Side-chain changes in a minibinder against nucleotidase YfbR

The target is the nucleotidase YfbR from Gammaproteobacteria.

Target sequence: MSNSNFGFLALALRQRLIKRWSLMHSVQPESVLEHSAVVTLLSYLAGNIAIQQGKSVDLAVMLAHASLHDAAEVLCSDVVTPVKKANAVLQREFERLEKAAEDKLIQTLPEELQDAVAIAFAPGGYEQSLVKACDTYSAYIKCKLEVAAGNGLEFQDALSKMERVVAQVKSDFPEIDALDKMVW

Starting minibinder sequence: NDDDDDDDDDDALFAFIRQMNALQVLAVLSGRIEEYKAIALAAAKENTPNYEFALKYVPYIFSEEFLDNYVQ

Structure prediction before any mutation:
């Protein structure tokens, strides 16, 4: 049944072909690969803030997860969170499909790399939660930059929604609150 | 033996989701939401290995509630 003629890198680099925010016009289009780089940058900053705040976080785990967290979208598509959480049927099936896509990608790796990548896809713990917060914050950045570039027609409502979402994220994650105050 | 059937079903669901995403983009660009929704529902009846999933997925992603509040 396997139809894979490509190794892991050839498949994973297809992230550069998946356009995010596909239902909106963007001044600066963003691929899944570019998004992952932004989340990795934010995770580096947030992880260091967490360490300076006295938390025991594994920065290497955070960066690995951030860089790989959407790689499975090359198989299962970029499906936004509201769809995945709309009801129990969708949530269960998308969770299963994402795991299946990750497993297919892992199987394209040399055996000696498979365990490390499997952990990076789903490390668990505070590291995974903080990377998720950085992911959410990256969407807020996108909306701010589009509106600042004059694209309020497409992004002002999204920015207003993301302001509310990020307010909760800053309450839940002091690292994101500190980042928001320090780096603009 | 069931592993091979599961892999085929997963590949078919991946393809179905990609098809629905493409129809969604066309619906938004054209403004013909109900026309593309009908096409999507017809495809779900004929081609999806998981009909229960499709009946939840398609109406939601074409709904005004979802489309008006779209955020990544």
């Amino acid at each position: 049944m396997s139809n894979s003629n490509f190794g892991f890198l050839a498949l994973a680099l297809r992230q550069r072909l998946i356009k995010r925010w596909s239902l909106m016009h963007s001044v600066q289009p963003e691929s899944v690969l570019e998004h992952s780089a932004v989340v990795t940058l934010l995770s580096y900053l947030a992880g260091n803030i967490a360490i300076q705040q006295g938390k025991s976080v594994d920065l290497a785990v955070m960066l690995a997860h951030a860089s790989l967290h959407d790689a499975a979208e090359v198989l299962c598509s970029d499906v936004v969170t509201p769809v995945k959480k709309a009801n129990a049927v969708l949530q269960r099936e998308f969770e299963r499909l994402e795991k299946a896509a990750e497993d297919k990608l892992i199987q394209t790796l040399p055996e000696e790399l498979q365990d490390a990548v499997a952990i990076a896809f789903a490390p668990g713990g505070y590291e995974q939660s903080l990377v998720k917060a950085c992911d959410t914050y990256s969407a807020y950045i996108k909306c701010k930059l589009e509106v600042a570039a004059g694209n309020g027609l497409e992004f002002q409502d999204a920015l207003s929604k993301m302001e509310r979402v990020v307010a909760q994220v800053k309450s839940d994650f002091p690292e994101i609150d500190a980042l928001d105050k320090m780096v603009w | 033996n069931d592993d091979d059937d599961d892999d085929d079903d997963d590949d078919a669901l991946f393809a179905f989701i990609r098809q629905m995403n493409a129809l969604q983009v066309l619906a938004v660009l054209s403004g013909r939401i109900e026309e593309y929704k009908a096409i999507a529902l017809a495809a779900a009846k004929e081609n999806t290995p998981n009909y229960e999933f499709a009946l939840k997925y398609v109406p939601y992603i074409f709904s005004e509630e979802f489309l008006d509040n779209y955020v990544q």

All structures here are computed, not measured, so every effect on binding is a prediction.

The first mutant, Y70E, is predicted to bind much more weakly than the parent sequence, meaning the best design so far. In the parent, Y70 lies in the binder's C-terminal loop, rests against target W21, L23, M24 and V80, and hydrogen bonds to the backbone of target S22. With glutamate, the binder has no reliable placement on the target. A small, charged side chain probably cannot replace an aromatic ring on this nonpolar patch.

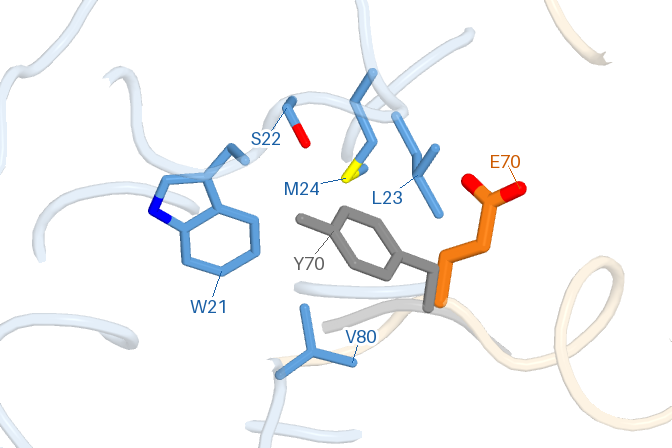
Y70E beside target W21, S22, L23, M24 and V80, with the old side chain gray, the new one orange and target residues blue. These views use one predicted model apiece and draw its polar contacts as dashes; some don't hold up in repeat predictions, and the text doesn't count them.

With F14Q, the modelled interface deteriorates sharply. Binder F14, on helix 1, sits among target L75, C76, L97, A101 and K104, and the glutamine mutant finds no convincing pose. These surroundings are largely hydrophobic, so an amide would probably give up its hydrogen bonds to water for little return.

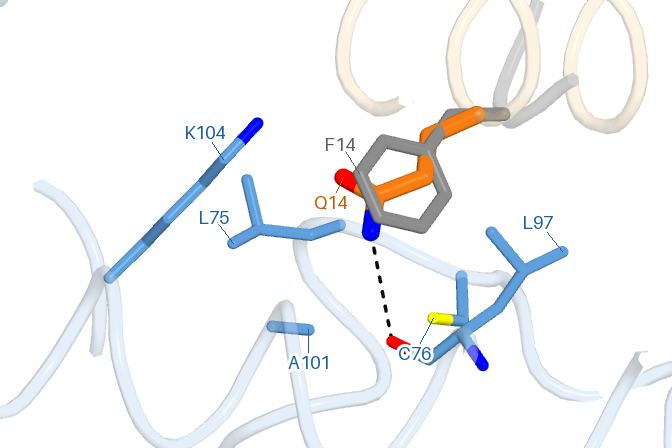
F14Q with target L75, C76, L97, A101 and K104.

The D6Q mutant is predicted to bind more tightly. D6, early in binder helix 1, has no lasting contact with the target, and glutamine only grazes target R96. Elsewhere, binder D10 gains contact with target L97, while binder V28 loses target L23. These shifts do not clearly explain the gain, though removing a charge from a run of aspartates may steady the helix. D6Q is carried into the parent sequence.

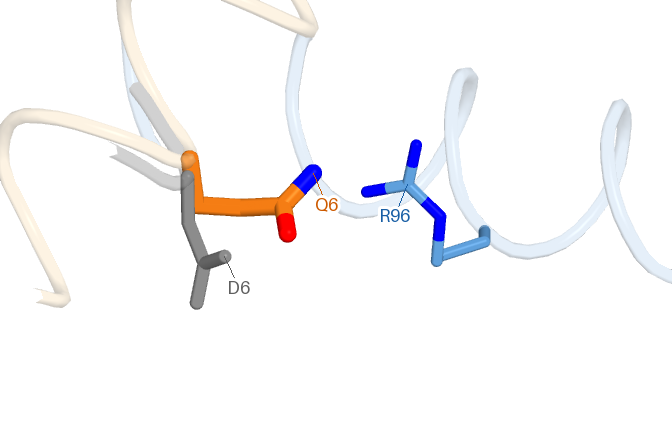
D6Q with target R96.

Q72K is predicted to bind far more weakly. Q72, the binder's last residue, lies against target R20 and W21 and hydrogen bonds to the W21 backbone and to D78. The lysine mutant cannot be placed with confidence. An amide both donates and accepts hydrogen bonds, whereas lysine only donates, and its positive charge may be unwelcome near target R20.

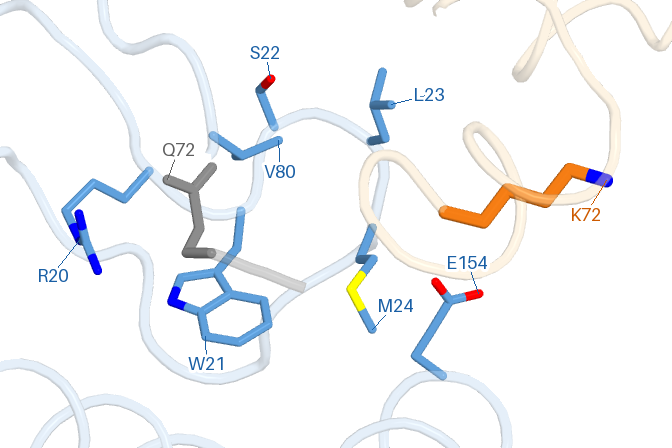
Q72K laid onto the parent's pose, with target R20, W21, S22, L23, M24, V80 and E154.

For Y57Q, the modelled interface deteriorates severely. Y57, on binder helix 3, covers target V83, L90 and F94, and no dependable pose remains once it becomes glutamine. All of these partners are hydrophobic, which suggests that the broad face of the ring is what the site needs.

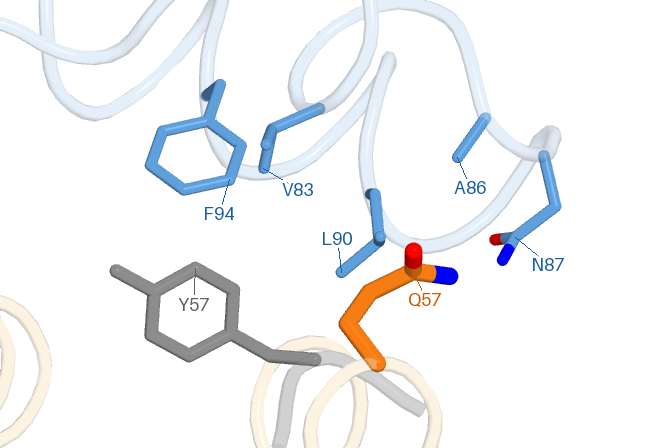
Y57Q laid onto the parent's pose, with target V83, A86, N87, L90 and F94.

The D10E mutant is predicted to bind much more weakly. D10, on binder helix 1, forms a salt bridge with target R96 and touches target L97. Glutamate keeps the charge and adds just one methylene, yet the complex is no longer modelled with confidence. The exact reach of the carboxylate may matter, although the contacts alone do not account for so large an effect.

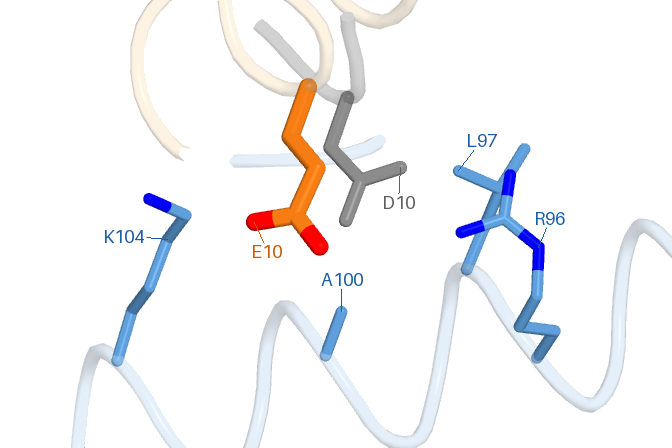
D10E with target R96, L97, A100 and K104.

At the same position, D10V makes the modelled interface deteriorate greatly, again leaving no trustworthy pose. Valine is close to aspartate in size, but it cannot pair with target R96 and is less at home in a helix. Together, the two mutants suggest that the site needs both a short side chain and a negative charge.

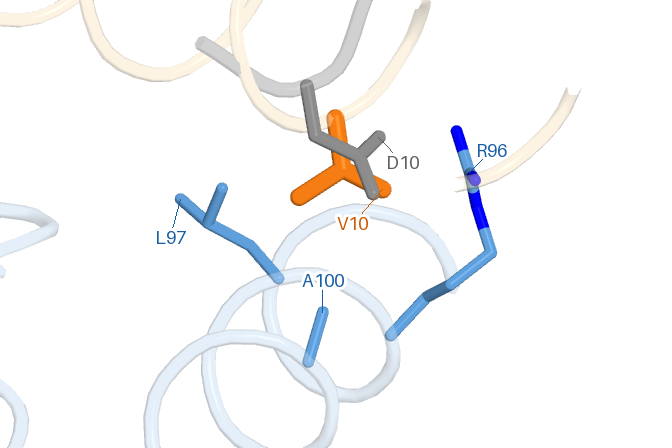
D10V with target R96, L97 and A100.

With N21K, the modelled interface improves. N21, on binder helix 1, only brushes target S77. Lysine lies along target S77 and D78, forms a salt bridge with D78 and hydrogen bonds to its backbone. Binder Q72 also gains contact with target V80, while binder Y57 loses target L90. The likely benefit is a long, positive side chain that reaches an acidic loop residue which asparagine misses. N21K joins D6Q in the parent sequence.

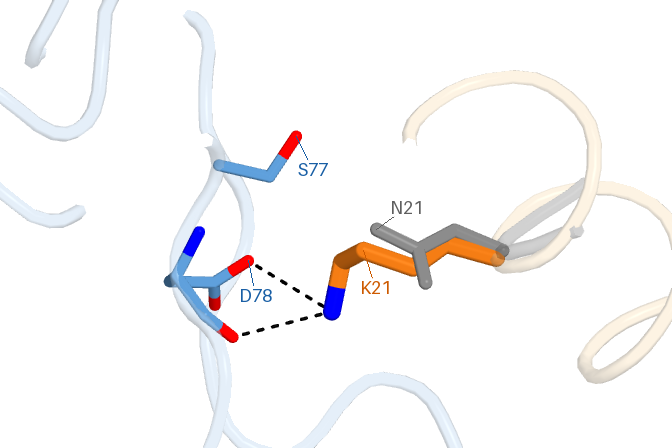
N21K with target S77 and D78.

I17L is predicted to bind more weakly. I17, on binder helix 1, touches target F94. Leucine keeps that contact and adds target C76, and binder Y57 regains target L90. However, binder K21, one turn along the helix, loses its packing against target S77 and D78 and its hydrogen bond to the D78 backbone. Moving a branch point seems to disturb a neighbour, and the added contacts do not compensate.

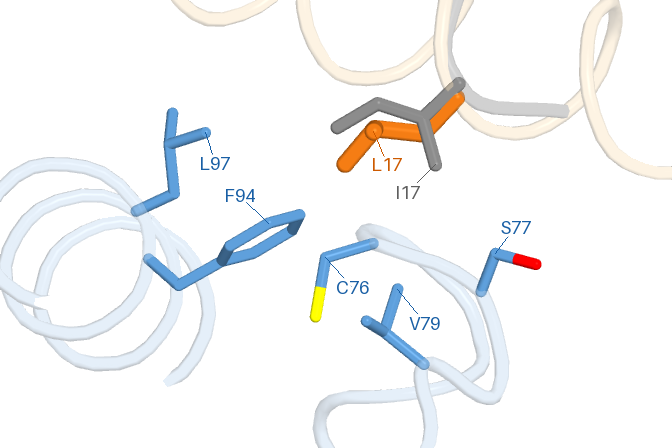
I17L with target C76, S77, V79, F94 and L97.

The modelled interface deteriorates markedly in the F53H mutant. F53, on binder helix 3, presses against target L90, E93 and F94, whereas histidine yields no credible pose. Histidine is also a flat ring, but it is smaller and more polar, so the site appears to need hydrophobic bulk as well as an aromatic shape.

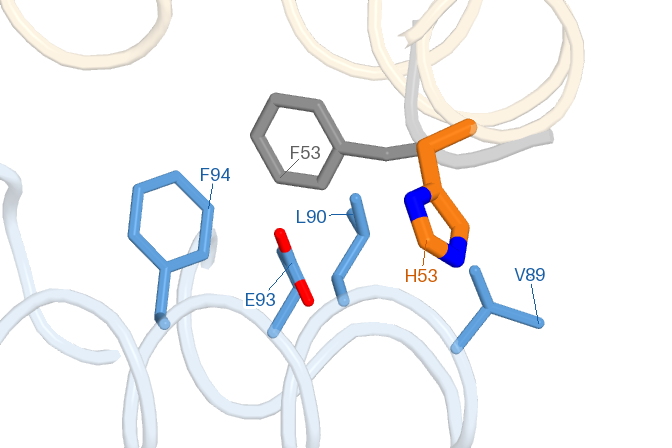
F53H laid onto the parent's pose, with target V89, L90, E93 and F94.

F66Y is predicted to bind more weakly. F66, on binder helix 4, touches target V80 and V83, and tyrosine retains only V80. Binder K21 loses its packing against target S77 and D78 and its bond to the D78 backbone, and gains a hydrogen bond to target S22. Binder F14 picks up target A100, and binder Q72 makes a backbone hydrogen bond to target R20. The added hydroxyl may fit poorly beside the valines and shift the binder into a less favorable arrangement.

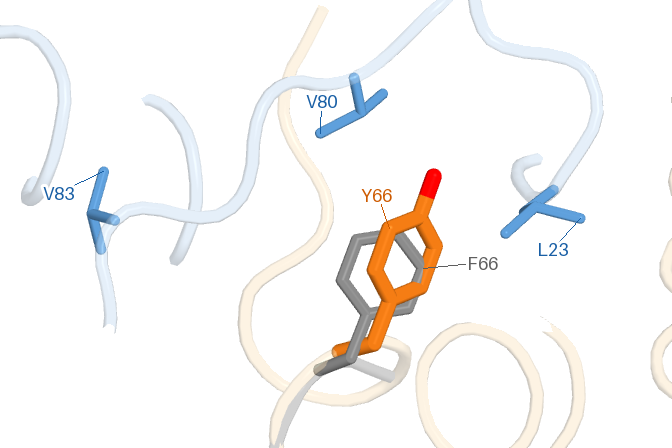
F66Y with target L23, V80 and V83.

With L13F, the design is predicted to bind far more weakly. At this helix 1 position, leucine and phenylalanine both touch target E93 and L97, so the larger ring finds no new partner. Meanwhile, binder K21 loses its packing against target S77 and D78 and its bond to the D78 backbone. Extra bulk may displace the helix, but similar losses accompany milder setbacks in I17L and F66Y, so they do not fully explain this one.

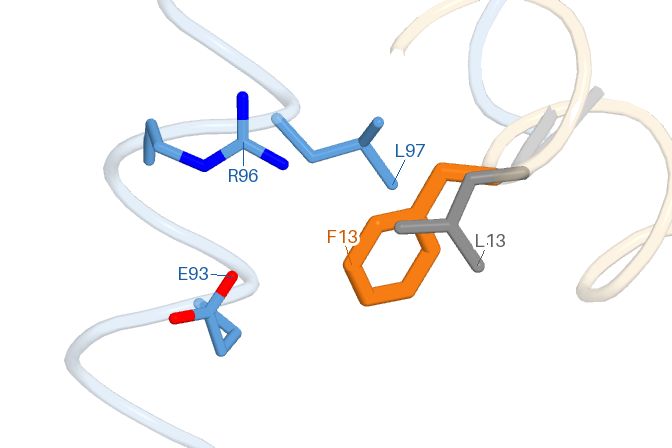
L13F with target E93, R96 and L97.

The Q72F mutant is predicted to bind much more weakly. The binder's terminal glutamine touches target R20, W21 and V80 and hydrogen bonds to the W21 backbone and to D78. Phenylalanine loses those bonds and lies against target W21, A158, K161 and M162 instead. Binder Y70 loses target W21, and binder K21 no longer nestles against target S77 and D78. New contacts from binder F14, Y57 and V71 to target A100, L90 and M24, respectively, do not make up the difference. As with Q72K, the result suggests that the amide's hydrogen bonding is hard to replace.

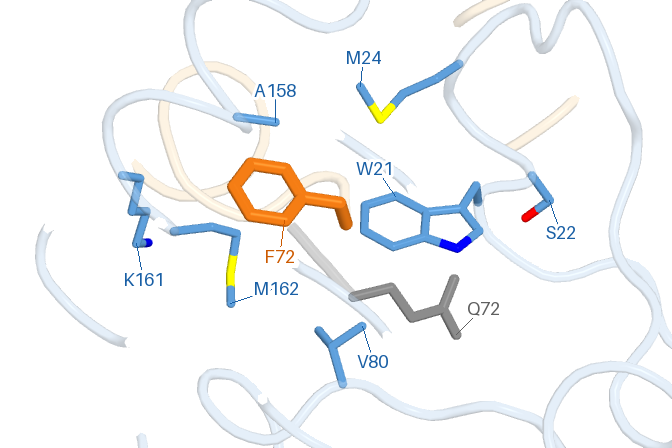
Q72F with target W21, S22, M24, V80, A158, K161 and M162.

In the K56S mutant, the modelled interface improves. K56, on binder helix 3, leans against target V89 and L90. Serine keeps both contacts and adds a hydrogen bond to target N87. Neighbouring binder Y57 regains target L90, while binder Q72 loses target V80. A small hydroxyl group probably suits this spot because it supplies a polar partner and leaves room for the adjacent ring. K56S is kept in the parent sequence.

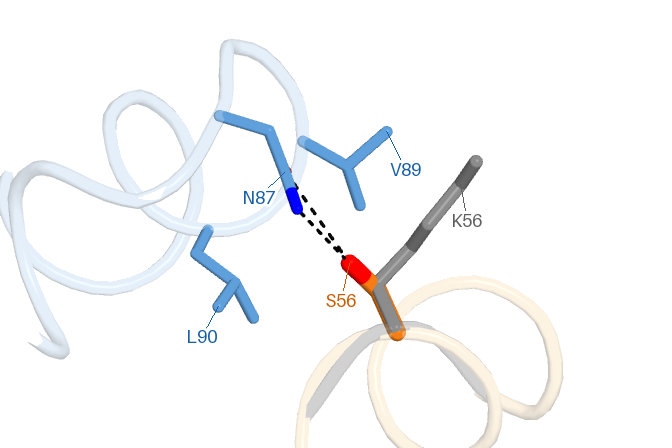
K56S with target N87, V89 and L90.

Q6M is predicted to bind far more weakly. Binder Q6 makes only glancing contact with target R96, yet the methionine mutant has no well-defined pose. The contacts do not explain this. Since glutamine outperforms both aspartate and methionine, this end of helix 1 may prefer a polar but uncharged side chain.

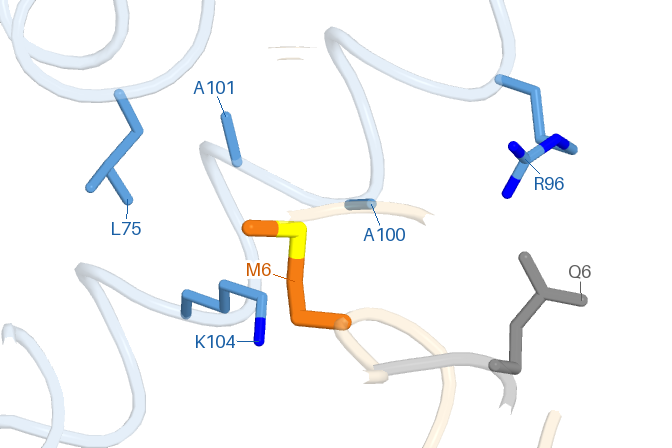
Q6M laid onto the parent's pose, with target L75, R96, A100, A101 and K104.

The best design overall is D6Q/N21K/K56S. Its interface is modelled with confidence, and it is predicted to bind much more tightly than the starting design.

Final sequence: NDDDDQDDDDDALFAFIRQMKALQVLAVLSGRIEEYKAIALAAAKENTPNYEFALSYVPYIFSEEFLDNYVQ

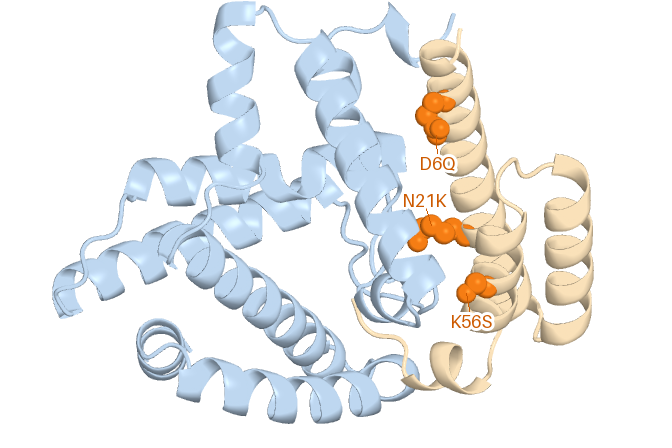
The final complex, with the target pale blue, the binder pale orange and the side chains changed from the start shown as orange spheres.

The predictions favor a binder that covers this target's hydrophobic patches with aromatic rings. Binder F14 fills the site around target L75, C76 and L97, binder F53 and Y57 share target L90 and F94, and binder Y70 rests against target W21, L23 and M24. Smaller, more polar replacements fare very poorly at all of these positions. Around them, the models prefer leucine at binder position 13, isoleucine at 17 and phenylalanine at 66, where added bulk or altered branching is unfavorable.

The favored polar residues are matched to their partners in both reach and chemistry: binder D10 for target R96, binder K21 for target D78, binder S56 for target N87, and binder Q72 for target D78 and the W21 backbone. Glutamine is preferred at binder position 6, for reasons less clear. The predictions argue against lengthening or neutralizing binder D10, replacing the terminal amide with a positive or aromatic group, and gaining nonpolar contacts at the cost of binder K21's fit against the target loop.